Varying a minibinder against deoxyribose-phosphate aldolase

The surface this binder covered on bacterial deoxyribose-phosphate aldolase was made largely of loops, with parts of the neighbouring strands and helices. It was rich in lysines and acidic side chains, with some nonpolar surface among them. The binder, an 82-residue helical protein, met it mainly through its second helix, with the first and third contributing at the edges.

Target sequence: MNSVTKLEIAKMIDHSLLHPTMDDKILIEGCEIAKKYNVASVCIKPYAVKMAVEILKGTDVMVGTVIGFPHGSNTLNVKIVETEEAIKDGAVEIDMVVNIGKVLSEDWTYIENEIKEIHATCKKGNAALKVIFENDFLPEDFYKIKLCELCSKLKVDFVKTSTGYGMVKQPDGSYNYKGATEHDLKLMRRHTDTSIEVKAAGGVRTLEDTLKVKSWGVTRIGATATEAIVSAVNGE

Starting binder sequence: LVELFKASSKGVKQLEKADDKVKADDSMSDEDKQAAKLAIAAQLRGLKFLNFYLFGSVRDAVRSSGGSDSILDALPEEVAAQ

The structures and binding effects described here may be plausible, but all were computed and none was measured. At each step a script made one replacement in the current lead, the best design up to that point.

The first step, L44I, was expected to reduce affinity sharply. Leu44, in the binder's second helix, had only grazed the target's Ser195, yet with isoleucine the model could not place the binder reliably. So slight a contact did not explain the loss, although isoleucine branches close to the backbone and may have suited the helix less well.

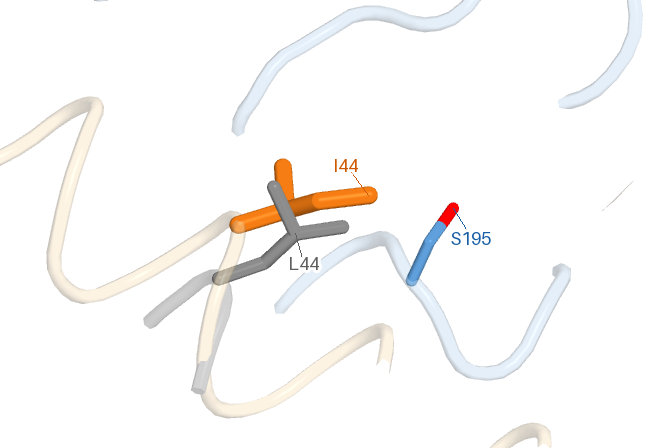
L44I near target Ser195, overlaid on the earlier pose, with the old side chain gray, the new one orange and the target blue. Throughout, dashed lines are the polar contacts of just the one model drawn; the text goes by what most predictions agree on, which may be fewer bonds.

With R59H, the binder was far less likely to bind, by the model. Arg59, also in the second helix, had rested against the target's Gly90 and hydrogen-bonded to its backbone. The variant had no dependable placement, perhaps because histidine was too short to reach that loop.

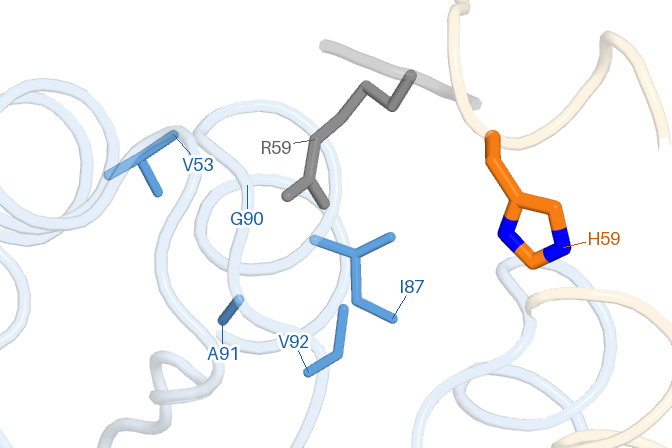
R59H overlaid on the earlier pose, near target Ile87, Gly90 and Val92.

Y53E came next and was expected to reduce affinity greatly. The binder's Tyr53 had lain against the target's Asp60 and Met62. Glutamate would remove the aromatic surface and bring a negative charge toward that aspartate, either of which could explain why no convincing complex emerged.

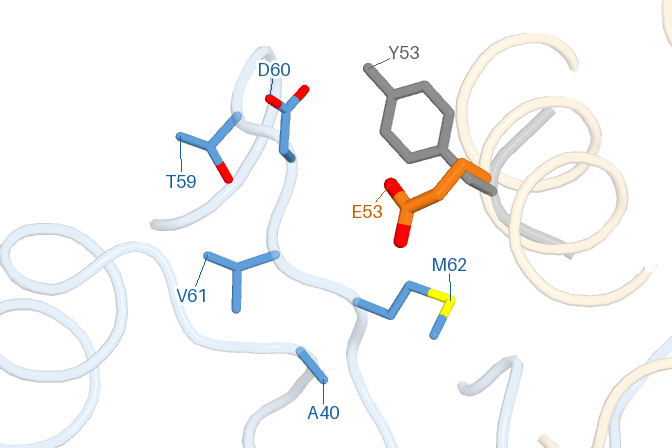
Y53E overlaid on the earlier pose, near target Ala40, Asp60 and Met62.

D20E, in the first helix, made binding much less likely in the model. The binder's Asp20 had formed a salt bridge with the target's Lys155, whereas the variant's position on the target was uncertain. Glutamate keeps the charge and adds just one methylene group, so the contact alone did not account for so large an effect.

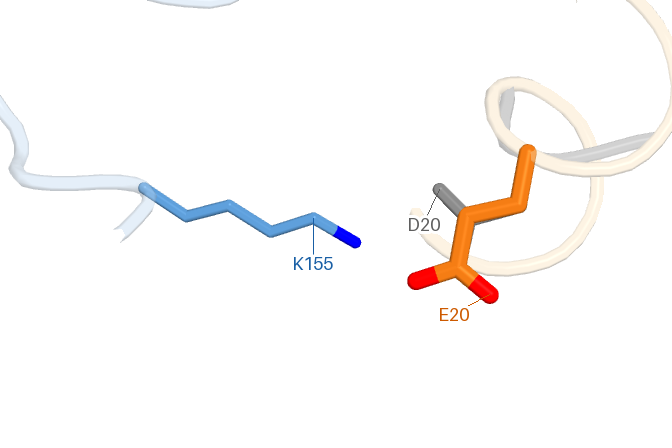
D20E overlaid on the earlier pose, beside target Lys155.

A steep fall in affinity was predicted for K23A. The binder's Lys23 had paired with the target's Asp193, which also lay near the binder's Asp19. Alanine would remove the salt bridge and could leave those acids repelling each other, a possible reason the model found no settled arrangement.

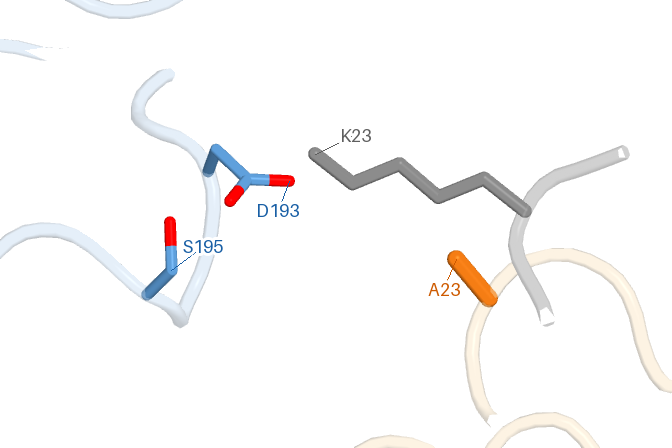
K23A beside target Asp193 and Ser195.

The sixth step, F5S, left the design far less likely to bind, by the model. Phe5, early in the binder's first helix, had leaned on the target's loop residue Asn126. The serine variant could not be positioned with confidence, and its small polar side chain was probably a poor substitute for the ring's broad surface.

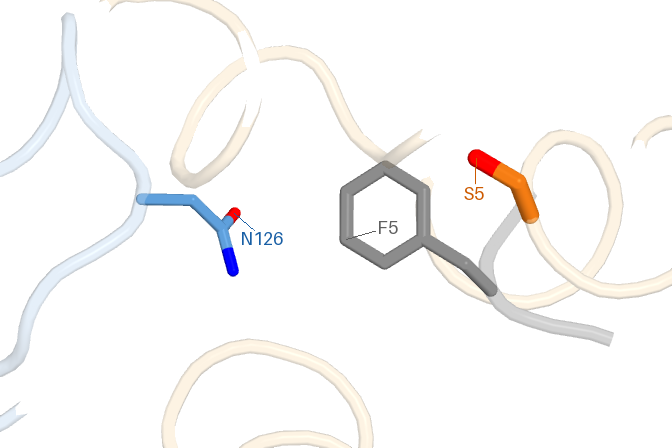
F5S overlaid on the earlier pose, beside target Asn126.

R59E was expected to reduce affinity severely, and it yielded no trustworthy complex. A charged glutamate cannot donate the hydrogen bond that the binder's Arg59 had given to the backbone of the target's Gly90. Together with the histidine result, this suggested that the site favored a long hydrogen-bond donor.

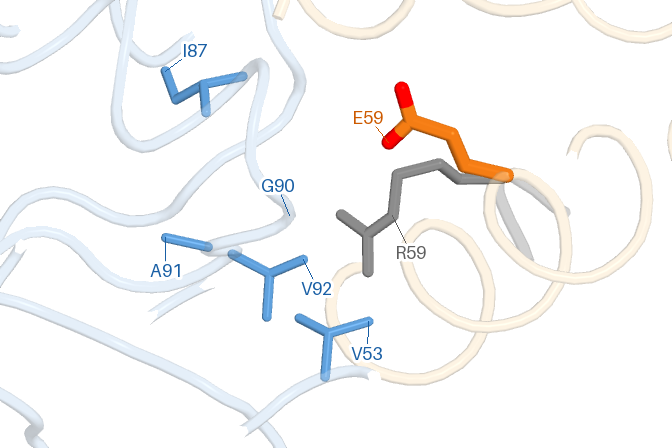
R59E overlaid on the earlier pose, near target Ile87, Gly90 and Val92.

For L38N, the model judged binding much less likely. Leu38, in the binder's second helix, had made only glancing contact with the target's Thr194, too little to explain why the variant lacked a clear binding position. Asparagine is more polar and less inclined to form helices, so the binder's own fold may have suffered. The starting design remained the current lead.

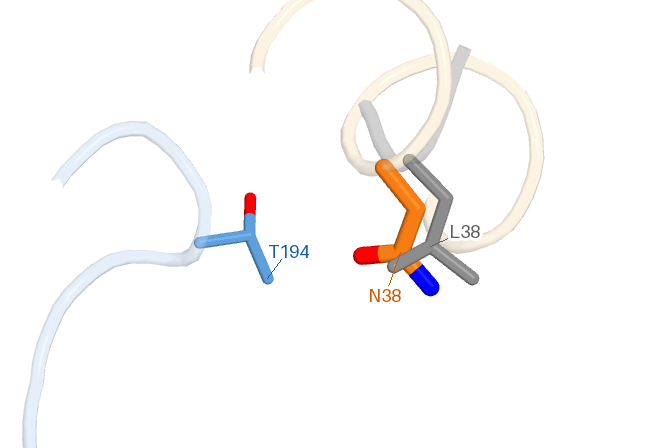
L38N overlaid on the earlier pose, beside target Thr194.

The ninth step, F52R, was expected to enhance affinity greatly. Phe52, in the binder's second helix, had sat against the target's Asn126, Ala127 and Ala128. Arginine kept the Ala128 contact and reached the target's Val92 and Glu93, forming a salt bridge with the glutamate. Elsewhere, the binder's Pro76 gained contact with the target's Gly125 and Asn126. Arginine can pack with its long stem while pairing its charged tip, and that apparently outweighed the like charge of the target's nearby Arg220. This variant became the current lead.

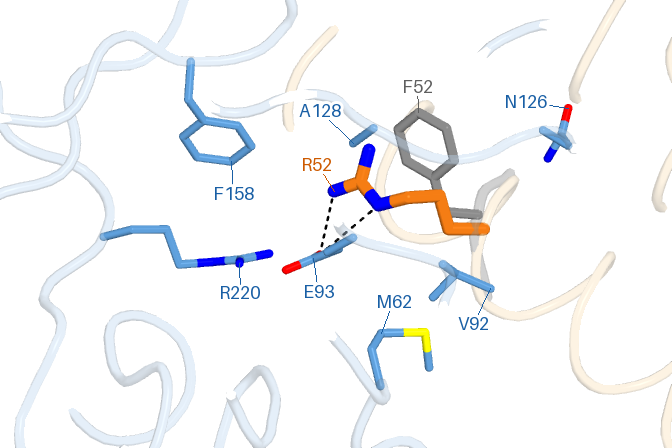
F52R among target Val92, Glu93, Asn126, Ala128 and Arg220.

Added to that design, K37R left predicted affinity about the same. Lys37, in the binder's second helix, had just brushed the target's Thr194. Arginine settled against it and formed a salt bridge with the target's Asp193, but the bridge from the binder's Asp20 to the target's Lys155 was lost. The new contacts brought no evident net benefit, and the replacement was not kept.

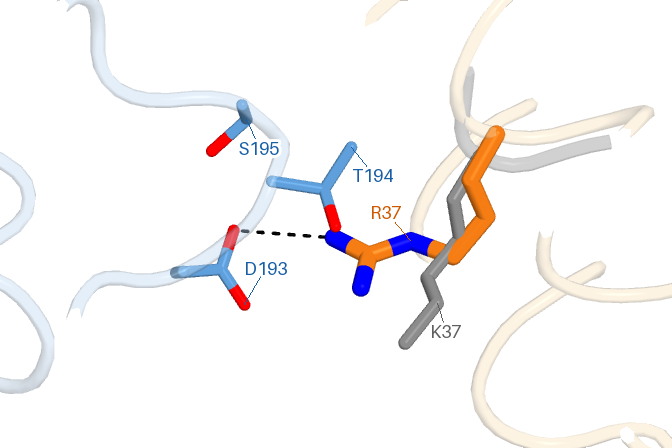
K37R beside target Asp193, Thr194 and Ser195.

P76L made the design more likely to bind, by the model. In the binder's third helix, Pro76 had touched the target's Lys124, Gly125 and Asn126, while leucine touched only Gly125 and Asn126. The gain therefore did not come from new partners. Leucine may have fitted that surface more snugly, or steadied the helix by restoring the backbone NH that proline lacks. The current lead now carried F52R/P76L.

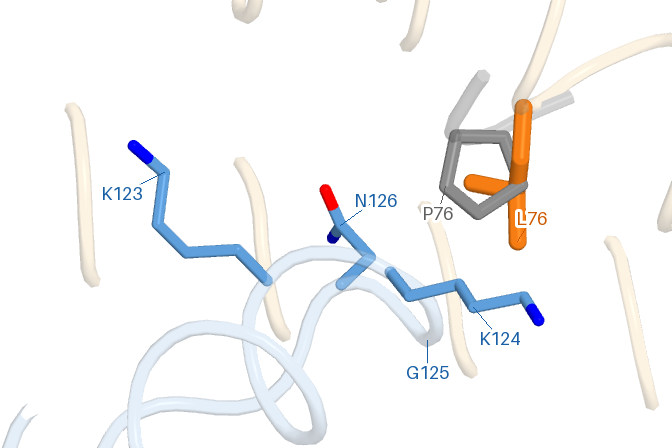
P76L beside target Lys124, Gly125 and Asn126.

The twelfth step tried K37R on this background, and expected affinity hardly moved. The binder's Arg37 again lay against the target's Thr194 and paired with its Asp193, this time with no loss elsewhere. The extra salt bridge thus seemed to be worth little, as is common when charges are already well solvated by water. Lys37 stayed in the binder.

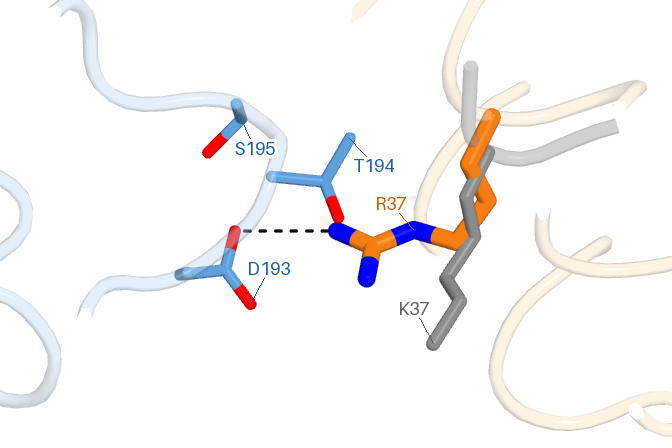
K37R with target Asp193, Thr194 and Ser195.

With D60Q, the design was about as likely to bind as the current lead, by the model. The binder's Asp60 had rested on the target's Lys57, and glutamine did the same, while the binder's Arg59 gained a hydrogen bond to the backbone of the target's Ile87. A negative charge appeared dispensable here despite the neighbouring lysine. The replacement was not carried forward.

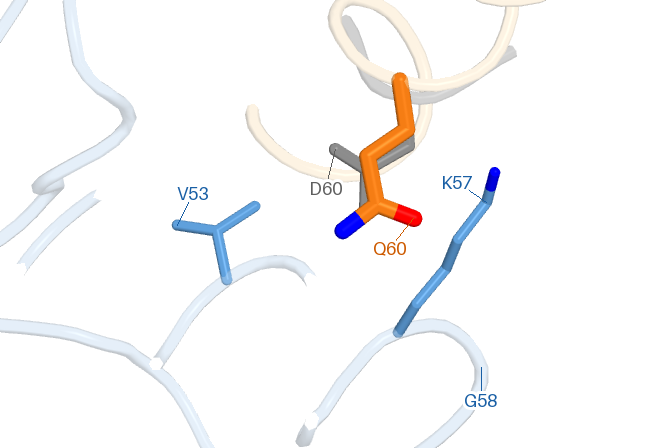
D60Q near target Val53, Lys57 and Gly58.

R63D was expected to reduce affinity. The binder's Arg63 had hydrogen-bonded to the backbone of the target's Lys88, whereas aspartate made no lasting contact, presumably being too short and unable to donate that bond. A new salt bridge between the binder's Lys37 and the target's Asp193 did not make up the difference, and the current lead stood.

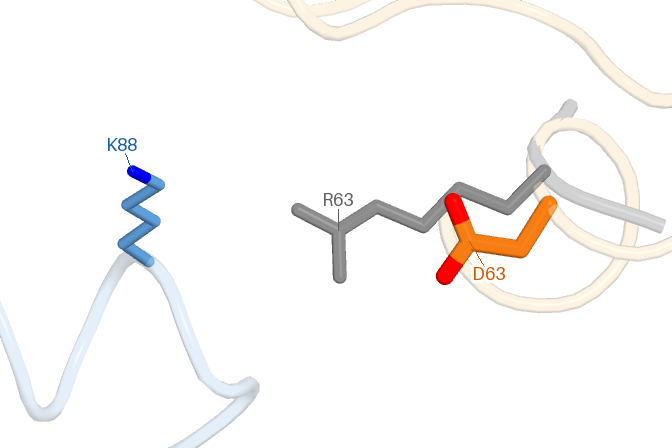
R63D beside target Lys88.

Little change in affinity was predicted for F49Y. The binder's Phe49 had nestled against the target's Lys11, Ala40 and Met62. Tyrosine kept the packing with Ala40 and Met62, and hydrogen-bonded to the target's Lys11 and to the backbone of its Ala40 and Asp60. The binder's Arg52 also came into contact with that methionine. The new bonds may only have repaid the cost of taking the hydroxyl out of water, and phenylalanine was retained.

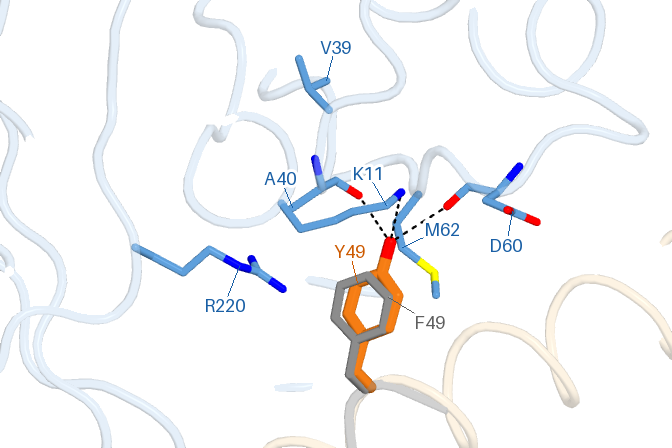
F49Y among target Lys11, Ala40, Asp60 and Met62.

S64A left the modelled likelihood of binding essentially unchanged. Ser64, late in the binder's second helix, had hydrogen-bonded to the target's Lys57, and alanine had no persistent partner. That bond apparently contributed little, but removing it offered no advantage, so serine stayed.

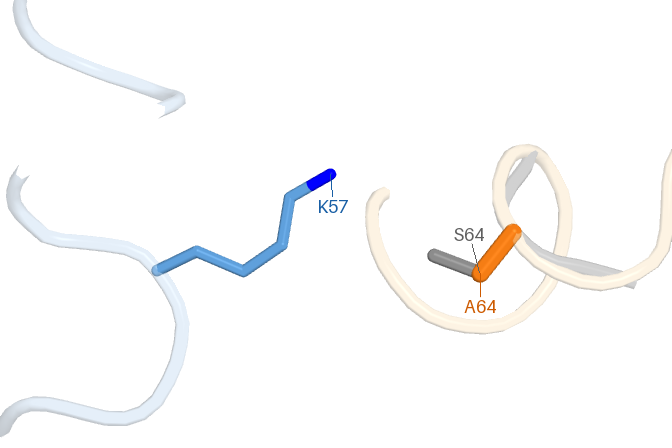
S64A beside target Lys57.

D20E, now made alongside F52R/P76L, was expected to leave affinity much as it was. The binder's Glu20 preserved the aspartate's salt bridge with the target's Lys155, and the replacement was not adopted. The same change had brought a large predicted loss in the starting design, which suggested that the earlier interface was more easily upset.

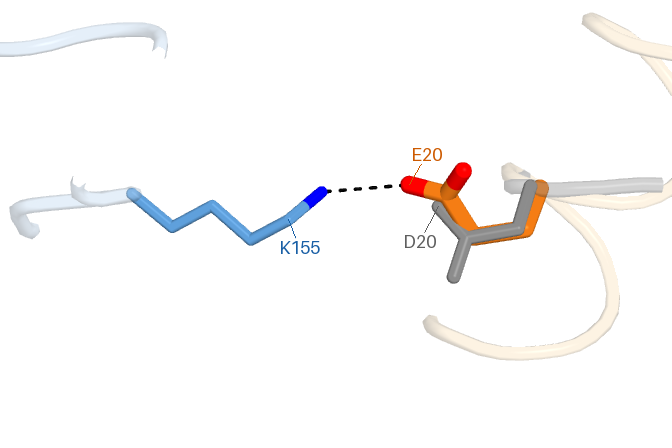
D20E beside target Lys155.

The best design overall was F52R/P76L. By the model, it was far more likely to bind than the start, and its interface was predicted with confidence.

Final binder sequence: LVELFKASSKGVKQLEKADDKVKADDSMSDEDKQAAKLAIAAQLRGLKFLNRYLFGSVRDAVRSSGGSDSILDALLEEVAAQ

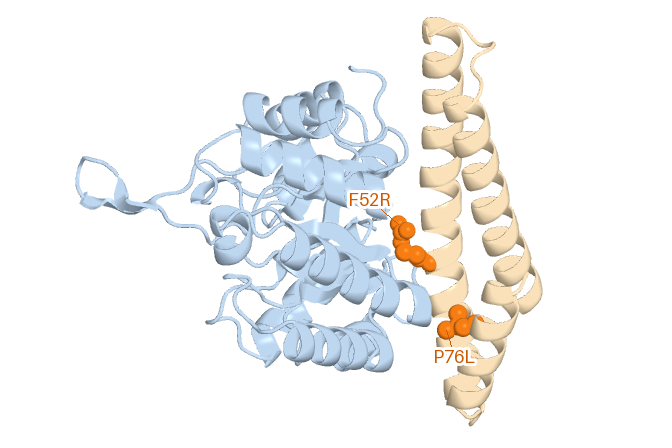
The whole final complex, with the target pale blue, the binder pale orange and the side chains changed by F52R/P76L as orange spheres.

Against this target, the predictions favored a second helix that combined long, positively charged side chains with aromatic ones. Arginine suited binder position 52, where it paired with the target's Glu93, and positions 59 and 63, where it donated hydrogen bonds to the target's backbone. Either phenylalanine or tyrosine served at binder position 49, against the target's Met62, and tyrosine was preferred to glutamate at 53. From the other helices, the binder's Phe5 and Leu76 supplied nonpolar surface around the target's Asn126, while its Asp20 and Lys23 matched the charges of the target's Lys155 and Asp193.

The predictions argued against acids at binder positions 53, 59 and 63, histidine at 59, and small side chains at 5 and 23. They also favored keeping the binder's Leu38 and Leu44, though these scarcely met the target. Apart from position 63, those warnings came from the starting design and, as D20E showed, might weigh less in another background. Adding polar contacts at binder positions 37 and 49, or removing the charge at 60 or the hydroxyl at 64, made little difference to predicted affinity.